# Designing a nanobody against Naesvirus Gp63

The target was Gp63 from Naesvirus.

Target sequence: MSFAIQLIKARNARAWSAPELSRRAGVRHSLIYDFEADKRLPNLKTLLRLADALGVTLDWLCGRSSE

Starting nanobody, numbered sequentially along the chain: EVQLVESGGGQVETGGSLRLSCQASGSTFSIEAMAWFRQRPGKEREFVATIDNKNGDTTYGSSVKGRFTISRDNAKSTVYLQMNSLKPEDTAVYYCYAALRFGRSWGQGTQVTVSS

Folding the sequences together gives this model.
């Protein structure tokens, strides 16, 4: 499963806007838009921040696990 | 490898409707989700809608929720985007997207123009 799709699903499950996710994870708005448009992948530190803010595992967020 | 071909784009008046289709071919068994993205003039590409291949769950971008419906026909490896209550700001190139187990595939895009 695509990281972009999993990120979109996780953010929408929390009813957060992209700016809200940016604020909670400490990740720039432009990077959130790039990730969700599948223009680039996060580095490891950014991935950990997103997973922590969204309350999901790395396996799920990276599309390796559906749970 | 998966190839995607969009169709159904065109010009329509504000308030009108269009239905986009995307036909997948190749290793279609590897598709885990289908989605639509769009690129409006002068803007970055943005998410529109996605449908999970296994359970059929859908997710929509906030600007299209309630107006657009994504659906699929797994027997034909086809995904659709029903676009209702169209607005000038929906004018964009619409891209089909397939999420694979490893990697993804993009369609070439189809133009949708909503006139005032």
């Amino acid at each position: 499963m695509s990281f972009a799709i999993q990120l979109i699903k996780a953010r929408n499950a929390r009813a957060w806007s992209a700016p809200e996710l940016s604020r909670r994870a400490g990740v720039r708005h432009s990077l959130i838009y790039d990730f969700e448009a599948d223009k680039r992948l996060p580095n490891l530190k950014t991935l950990l921040r997103l997973a922590d803010a969204l309350g999901v595992t790395l396996d799920w967020l990276c599309g390796r696990s559906s749970e | 490898e998966v190839q995607l071909v969009e169709s159904g784009g065109g010009q329509v008046e504000t308030g009108g409707s269009l239905r986009l289709s995307c036909q997948a071919s190749g290793s279609t068994f590897s598709i885990e989700a289908m989605a639509w993205f769009r690129q409006r003039p002068g803007k970055e590409r943005e998410f529109v809608a996605t449908i999970d291949n296994k359970n059929g769950d859908t997710t929509y971008g906030s600007s299209v929720k309630g107006r657009f419906t994504i659906s699929r026909d797994n027997a034909k490896s086809t995904v659709y985007l029903q676009m209702n209550s169209l607005k000038p700001e929906d004018t964009a190139v619409y891209y089909c997207y397939a999420a694979l187990r490893f990697g993804r595939s993009w369609g070439q895009g189809t133009q949708v123009t909503v006139s005032s």

All structures were computed, and each mutation's effect was inferred from the modelled interface rather than measured.

## Design 1: positions 55 and 104

With N to D at position 55 and R to K at position 104, predicted affinity sank below that of the parent sequence, here the starting nanobody. Position 55 in CDR2 had no stable target contact either way. In CDR3, lysine reproduced arginine's packing, salt bridge and backbone hydrogen bond with target D38, but binder R45 lost its hydrogen bond to the backbone of target A37.

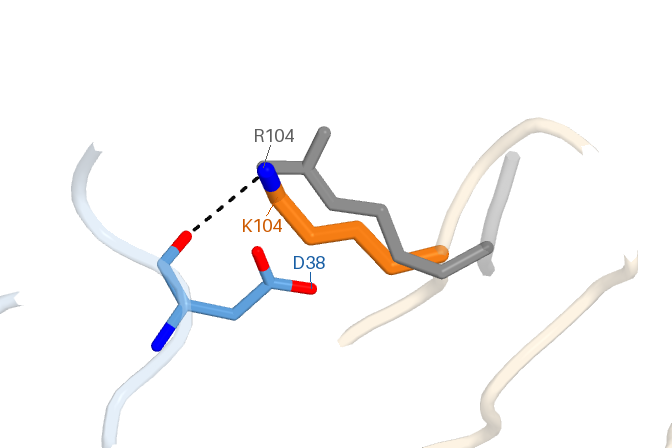
R to K at position 104 beside target D38, with the old side chain gray, the new one orange and the target blue. Throughout, dashed lines are the polar contacts of just the one model drawn; a bond that most other predictions lack is treated as absent in the text.

## Design 2: position 52

After D to Y at position 52, the binder showed a predicted loss in affinity. This CDR2 aspartate had formed a salt bridge with target K9. Tyrosine instead packed against target M1, I5 and K9 and hydrogen-bonded to Q6 and the I5 backbone. Binder D57 took over the salt bridge, and binder R101 gained a backbone hydrogen bond with target M1. These additions apparently could not replace an acid at 52.

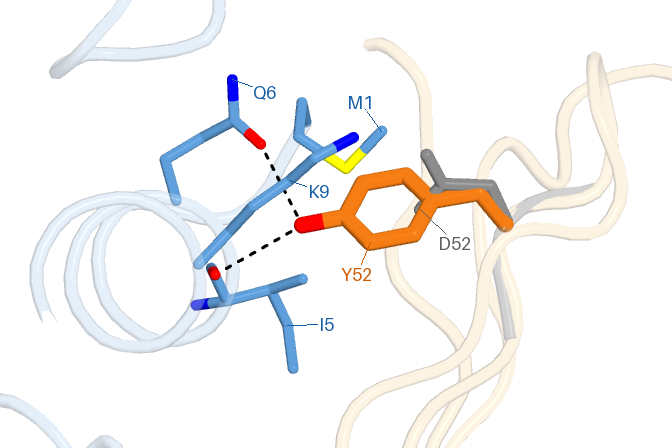
D to Y at position 52, with target M1, I5, Q6 and K9.

## Design 3: positions 30 and 101

Once S to T at position 30 and R to K at position 101 were made, the modelled grip was about as tight as the parent's. Both were conservative mutations at the margins: position 30 in CDR1 made no lasting contact, and either basic residue at 101 in CDR3 only grazed target M1. Neither was kept.

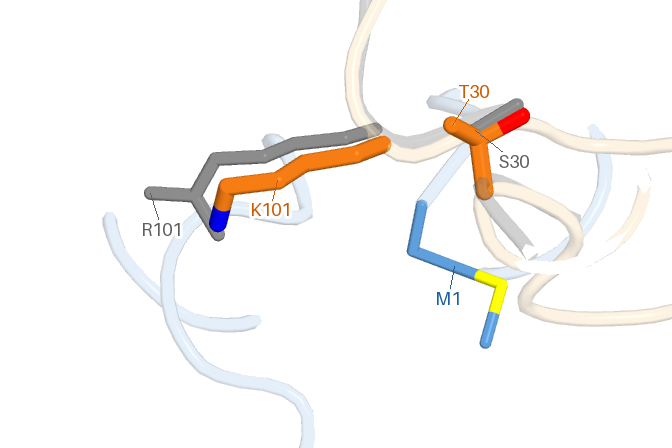
S to T at position 30 and R to K at position 101, with target M1.

## Design 4: position 104

On its own, R to K at position 104 hurt predicted binding. Lysine again preserved the interactions with target D38, and binder R45 again lost its hydrogen bond to target A37, while binder T50 slipped off target I5. Conserving the charge was not enough, and the mutation at 55 was not needed to produce a loss.

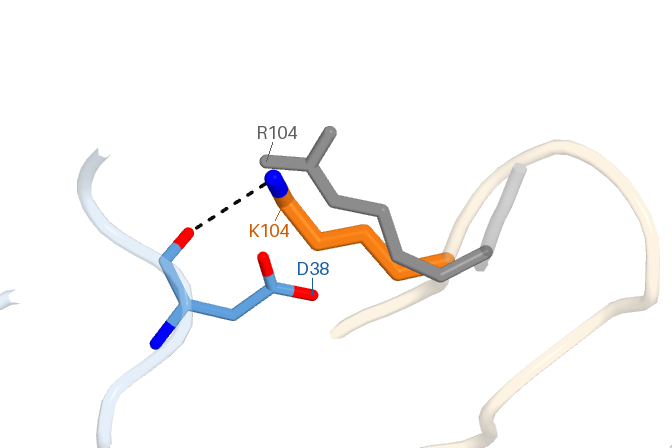
R to K at position 104, with target D38.

## Design 5: position 50

Next came T to L at position 50, which gave a tighter predicted binder. Threonine in CDR2 had rested on target I5; leucine reached both I5 and K9, one helical turn apart. A larger, wholly nonpolar side chain plausibly suited this helix face better.

Binder A33 also gained packing on target I5, and binder F37 on target I8 and E36. The improvement came despite losing the salt bridge from binder E44 to target K39 and the hydrogen bond from binder R45 to target A37. This design became the parent sequence.

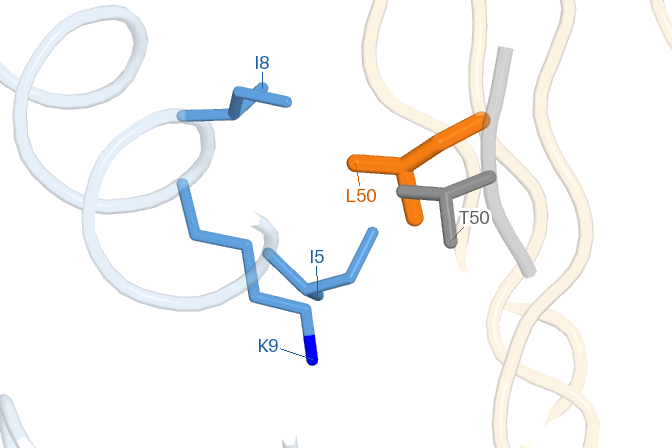
T to L at position 50, with target I5, I8 and K9.

## Design 6: position 97

The variant with Y to N at position 97 fell below the new parent in predicted affinity. At the base of CDR3, tyrosine had packed on target I5 and D38 and hydrogen-bonded to D38. Asparagine, probably too short, held no consistent contact. Binder F47 picked up target N12, but binder E32 lost its hydrogen bond to target M1, and binder A33 and F37 left target I5 and I8, respectively.

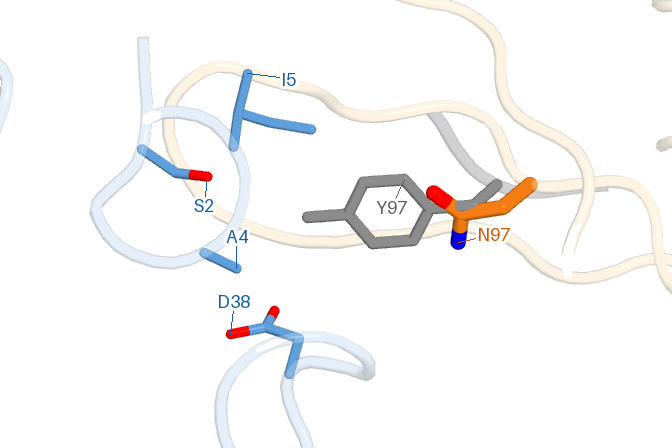
Y to N at position 97, with target S2, A4, I5 and D38.

## Design 7: position 32

After E to I at position 32, the model showed a large loss in affinity. The CDR1 glutamate had both packed against target M1 and hydrogen-bonded to its backbone. Isoleucine kept the packing but had no polar group to supply that bond, a likely source of the loss. Binder A33 also came away from target I5.

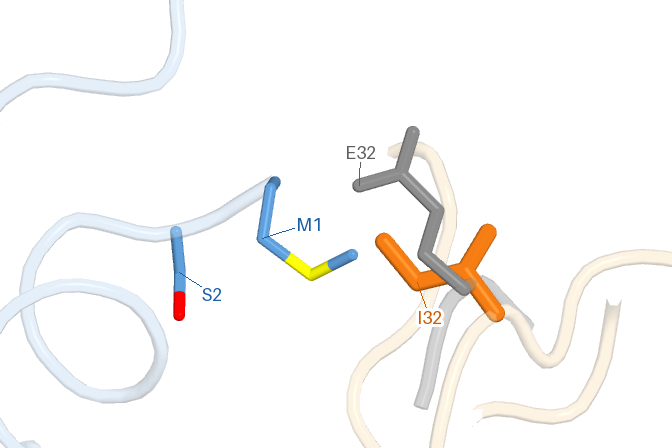
E to I at position 32, with target M1 and S2.

## Design 8: position 32

Once E to T at position 32 was made, the binder was expected to hold the target more loosely than the parent sequence did. Threonine packed on target M1 without bonding to its backbone, and binder A99 lost contact with target I5. Polarity alone did not suffice, suggesting that glutamate's reach or its carboxylate mattered.

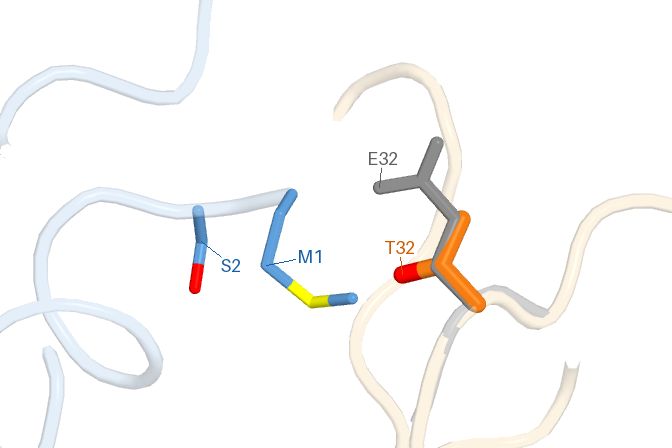
E to T at position 32, with target M1 and S2.

## Design 9: position 33

The A to G mutation at position 33 weakened predicted binding. Alanine in CDR1 had packed on target M1 and I5, whereas glycine merely brushed M1. Binder A99 also lost target I5, and binder E46 lost target Y33. Even a methyl group seemed to be useful filling here, though glycine's flexibility may have contributed.

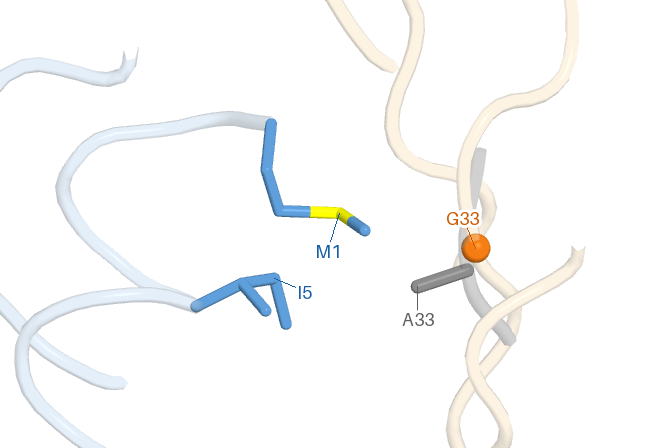
A to G at position 33, with target M1 and I5.

## Design 10: positions 99 and 104

Combining A to V at position 99 with R to I at position 104 gave a much looser predicted binder. In CDR3, valine packed on target I5 as alanine had. Isoleucine still touched target D38, but without the salt bridge or hydrogen bond. Binder A33 and F37 lost target I5 and I8, respectively. Either branched side chain might have disturbed the fit, and their effects could not be separated.

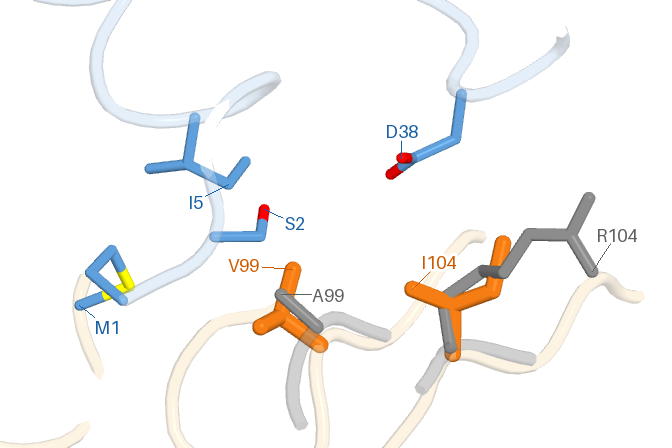
A to V at position 99 and R to I at position 104, with target M1, S2, I5 and D38.

## Design 11: position 52

With D to S at position 52, computed affinity dropped below the parent's. Serine gave up the salt bridge to target K9 and scarcely reached M1, while binder A33 lost target I5. A small neutral residue had now failed to replace aspartate, as a large one had, pointing to the value of negative charge here.

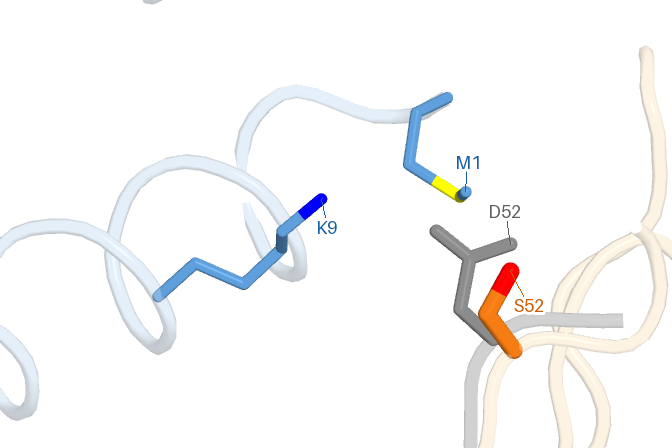
D to S at position 52, with target M1 and K9.

## Design 12: position 104

After R to W at position 104, predicted affinity fell far below that of the parent sequence. Tryptophan packed on target D38 but made neither the salt bridge nor the backbone hydrogen bond, and other contacts were unchanged. A bulky, largely nonpolar ring was probably a poor neighbour for this charged loop residue.

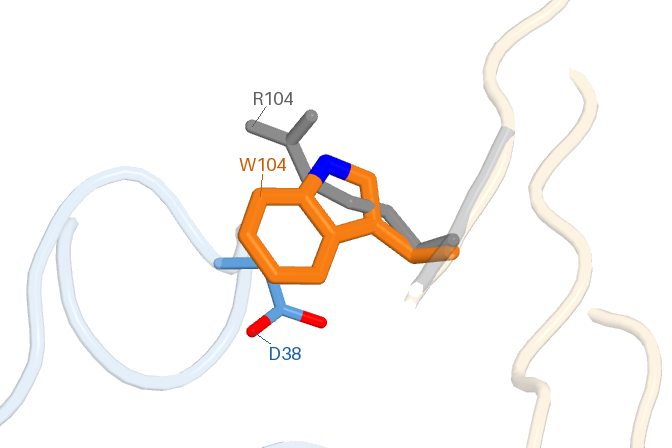
R to W at position 104, with target D38.

## Design 13: position 97

Once Y to L at position 97 was made, the modelled grip was far looser than the parent's. Leucine lost target D38 and only skimmed I5. Binder A33, F37 and E46 lost their packing on target I5, I8 and Y33, respectively, although binder E44 regained its salt bridge to target K39. Together with the asparagine result, this suggested that tyrosine's long ring and terminal hydroxyl were needed in combination.

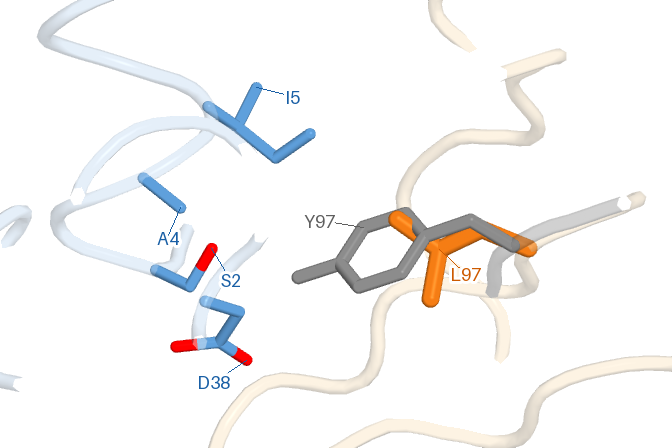
Y to L at position 97, with target S2, A4, I5 and D38.

## Design 14: position 32

The E to L mutation at position 32 hurt computed binding. Leucine packed on target M1, but binder A33 and A99 both lost target I5. Every replacement for this glutamate had kept the M1 packing and dropped the backbone hydrogen bond, making that bond the likeliest common explanation. The contacts did not show why isoleucine fared worst.

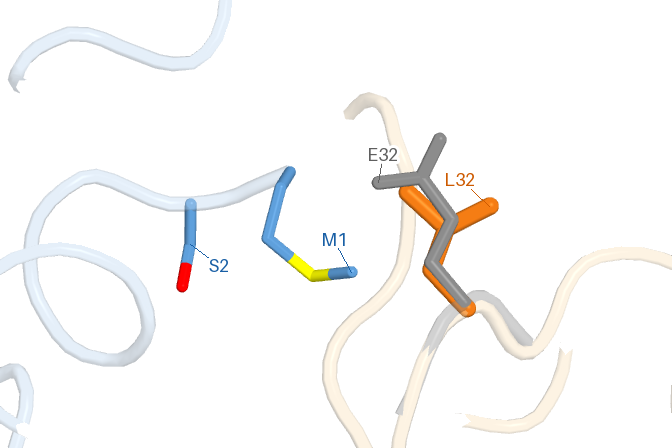
E to L at position 32, with target M1 and S2.

## Design 15: positions 99 and 100

Pairing A to R at position 99 with L to F at position 100 produced a looser predicted binder. Arginine retained packing on target I5, packed against and hydrogen-bonded to S2, and formed a salt bridge with D38. Position 100 stayed clear of the target.

Binder F47 gained target N12, but binder E32 lost its hydrogen bond to target M1, and binder A33 and F37 lost target I5 and I8. The new interactions may have come at the expense of the existing fit, though neither mutation was tested alone.

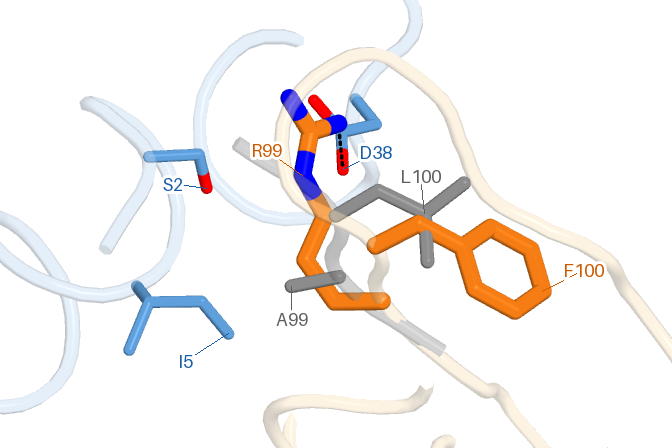
A to R at position 99 and L to F at position 100, with target S2, I5 and D38.

## Design 16: positions 100 and 104

With L to M at position 100 and R to Q at position 104, predicted affinity stayed level with the parent's. Methionine made only a glancing contact with target S2. Glutamine packed on target D38 without arginine's salt bridge or hydrogen bond. Unless methionine compensated, those interactions were dispensable, so the penalties for lysine and tryptophan probably had more to do with fit than charge. The parent sequence was retained.

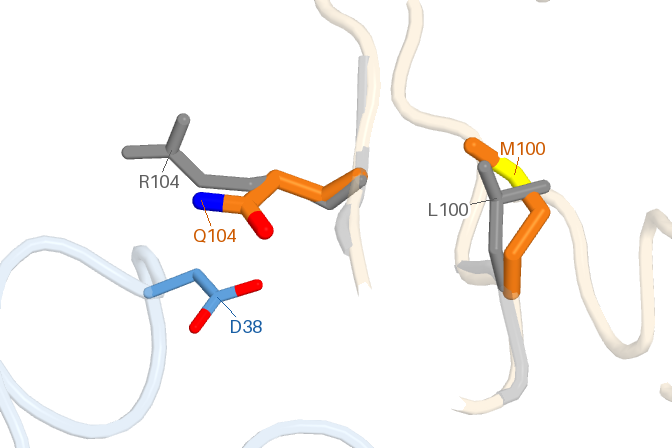
L to M at position 100 and R to Q at position 104, with target D38.

## Design 17: positions 52 and 104

After D to E at position 52 and R to G at position 104, the binder showed a predicted gain in affinity. Glutamate kept the salt bridge to target K9 and, being a methylene longer, also packed on K9 and M1. Glycine shed arginine's packing and salt bridge but hydrogen-bonded to target D38 through its own backbone. Binder L50 lost target K9, and binder Y97 lost target I5.

Better reach at 52, less crowding at 104, or both could have accounted for the gain. The pair was carried forward as the parent sequence.

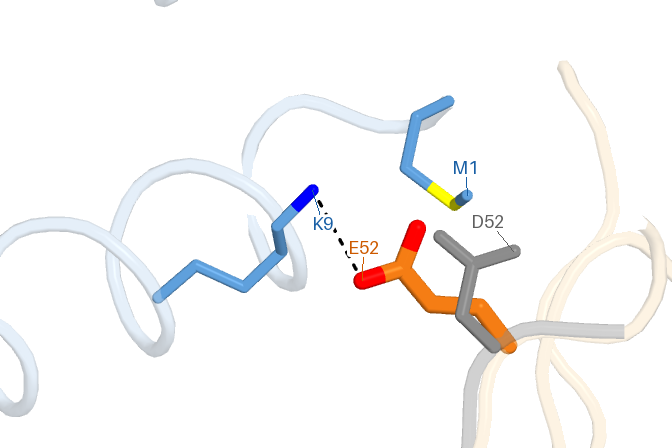
D to E at position 52, with target M1 and K9.

## Design 18: position 101

Once R to K at position 101 was made, the expected grip was about the same as the parent's. Arginine had lightly touched target M1, S2, C62, G63 and R64, while lysine only grazed S2. These fleeting contacts appeared to contribute little, and the mutation was not kept.

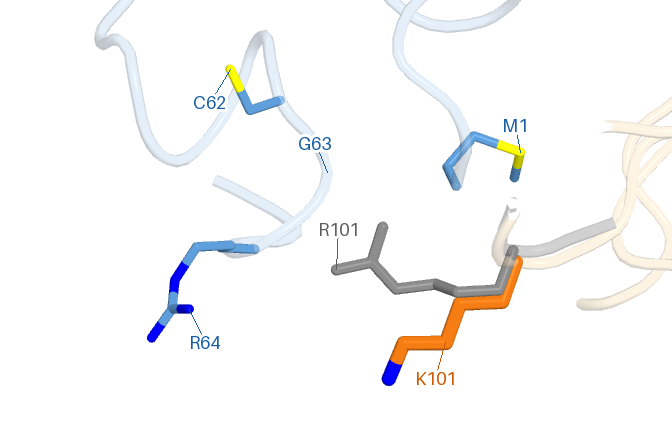
R to K at position 101, with target M1, C62, G63 and R64.

## The best sequence

Design 17 was the best overall, carrying T to L at position 50, D to E at position 52 and R to G at position 104. Its interface was confidently modelled, and its predicted binding was far better than the starting nanobody's.

Final sequence: EVQLVESGGGQVETGGSLRLSCQASGSTFSIEAMAWFRQRPGKEREFVALIENKNGDTTYGSSVKGRFTISRDNAKSTVYLQMNSLKPEDTAVYYCYAALRFGGSWGQGTQVTVSS

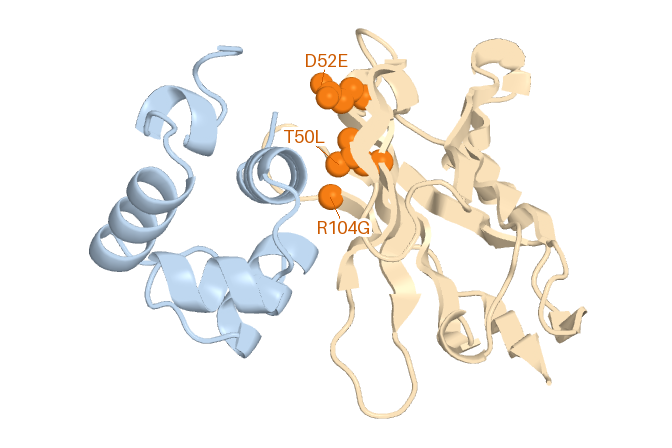
The final complex, with the target pale blue, the binder pale orange and side chains that differ from the start as orange spheres.

## What Gp63 wanted from a binder

The predictions favored close nonpolar packing on the target helix bearing I5, I8 and N12. Leucine at binder position 50 covered I5 and I8, assisted by alanines at 33 and 99 on I5, F37 and F47 on I8, and F47 and T59 on N12. Binder framework residues F37, E44, E46 and W106 lay against the target's Y33 to A37 stretch, although they were never varied and E44 sat near the like charge of target D34.

Around that packing, the models preferred specific polar partners: glutamate at binder position 32 for the target M1 backbone, an acid at 52 for target K9, and tyrosine at 97 for target D38. Glutamate at 52 with glycine at 104 was the best pairing found, and a positive charge facing D38 appeared unnecessary.

The predictions argued against replacing binder E32 or Y97, neutralizing 52, trimming A33, or putting lysine or a bulky hydrophobe at 104. Enlarging 99 was also disfavored, though only tested alongside other mutations, while conservative changes at 30 and 101 made little difference. Added contacts did not by themselves improve predicted binding, and many of the weaker designs had lost packing on target I5.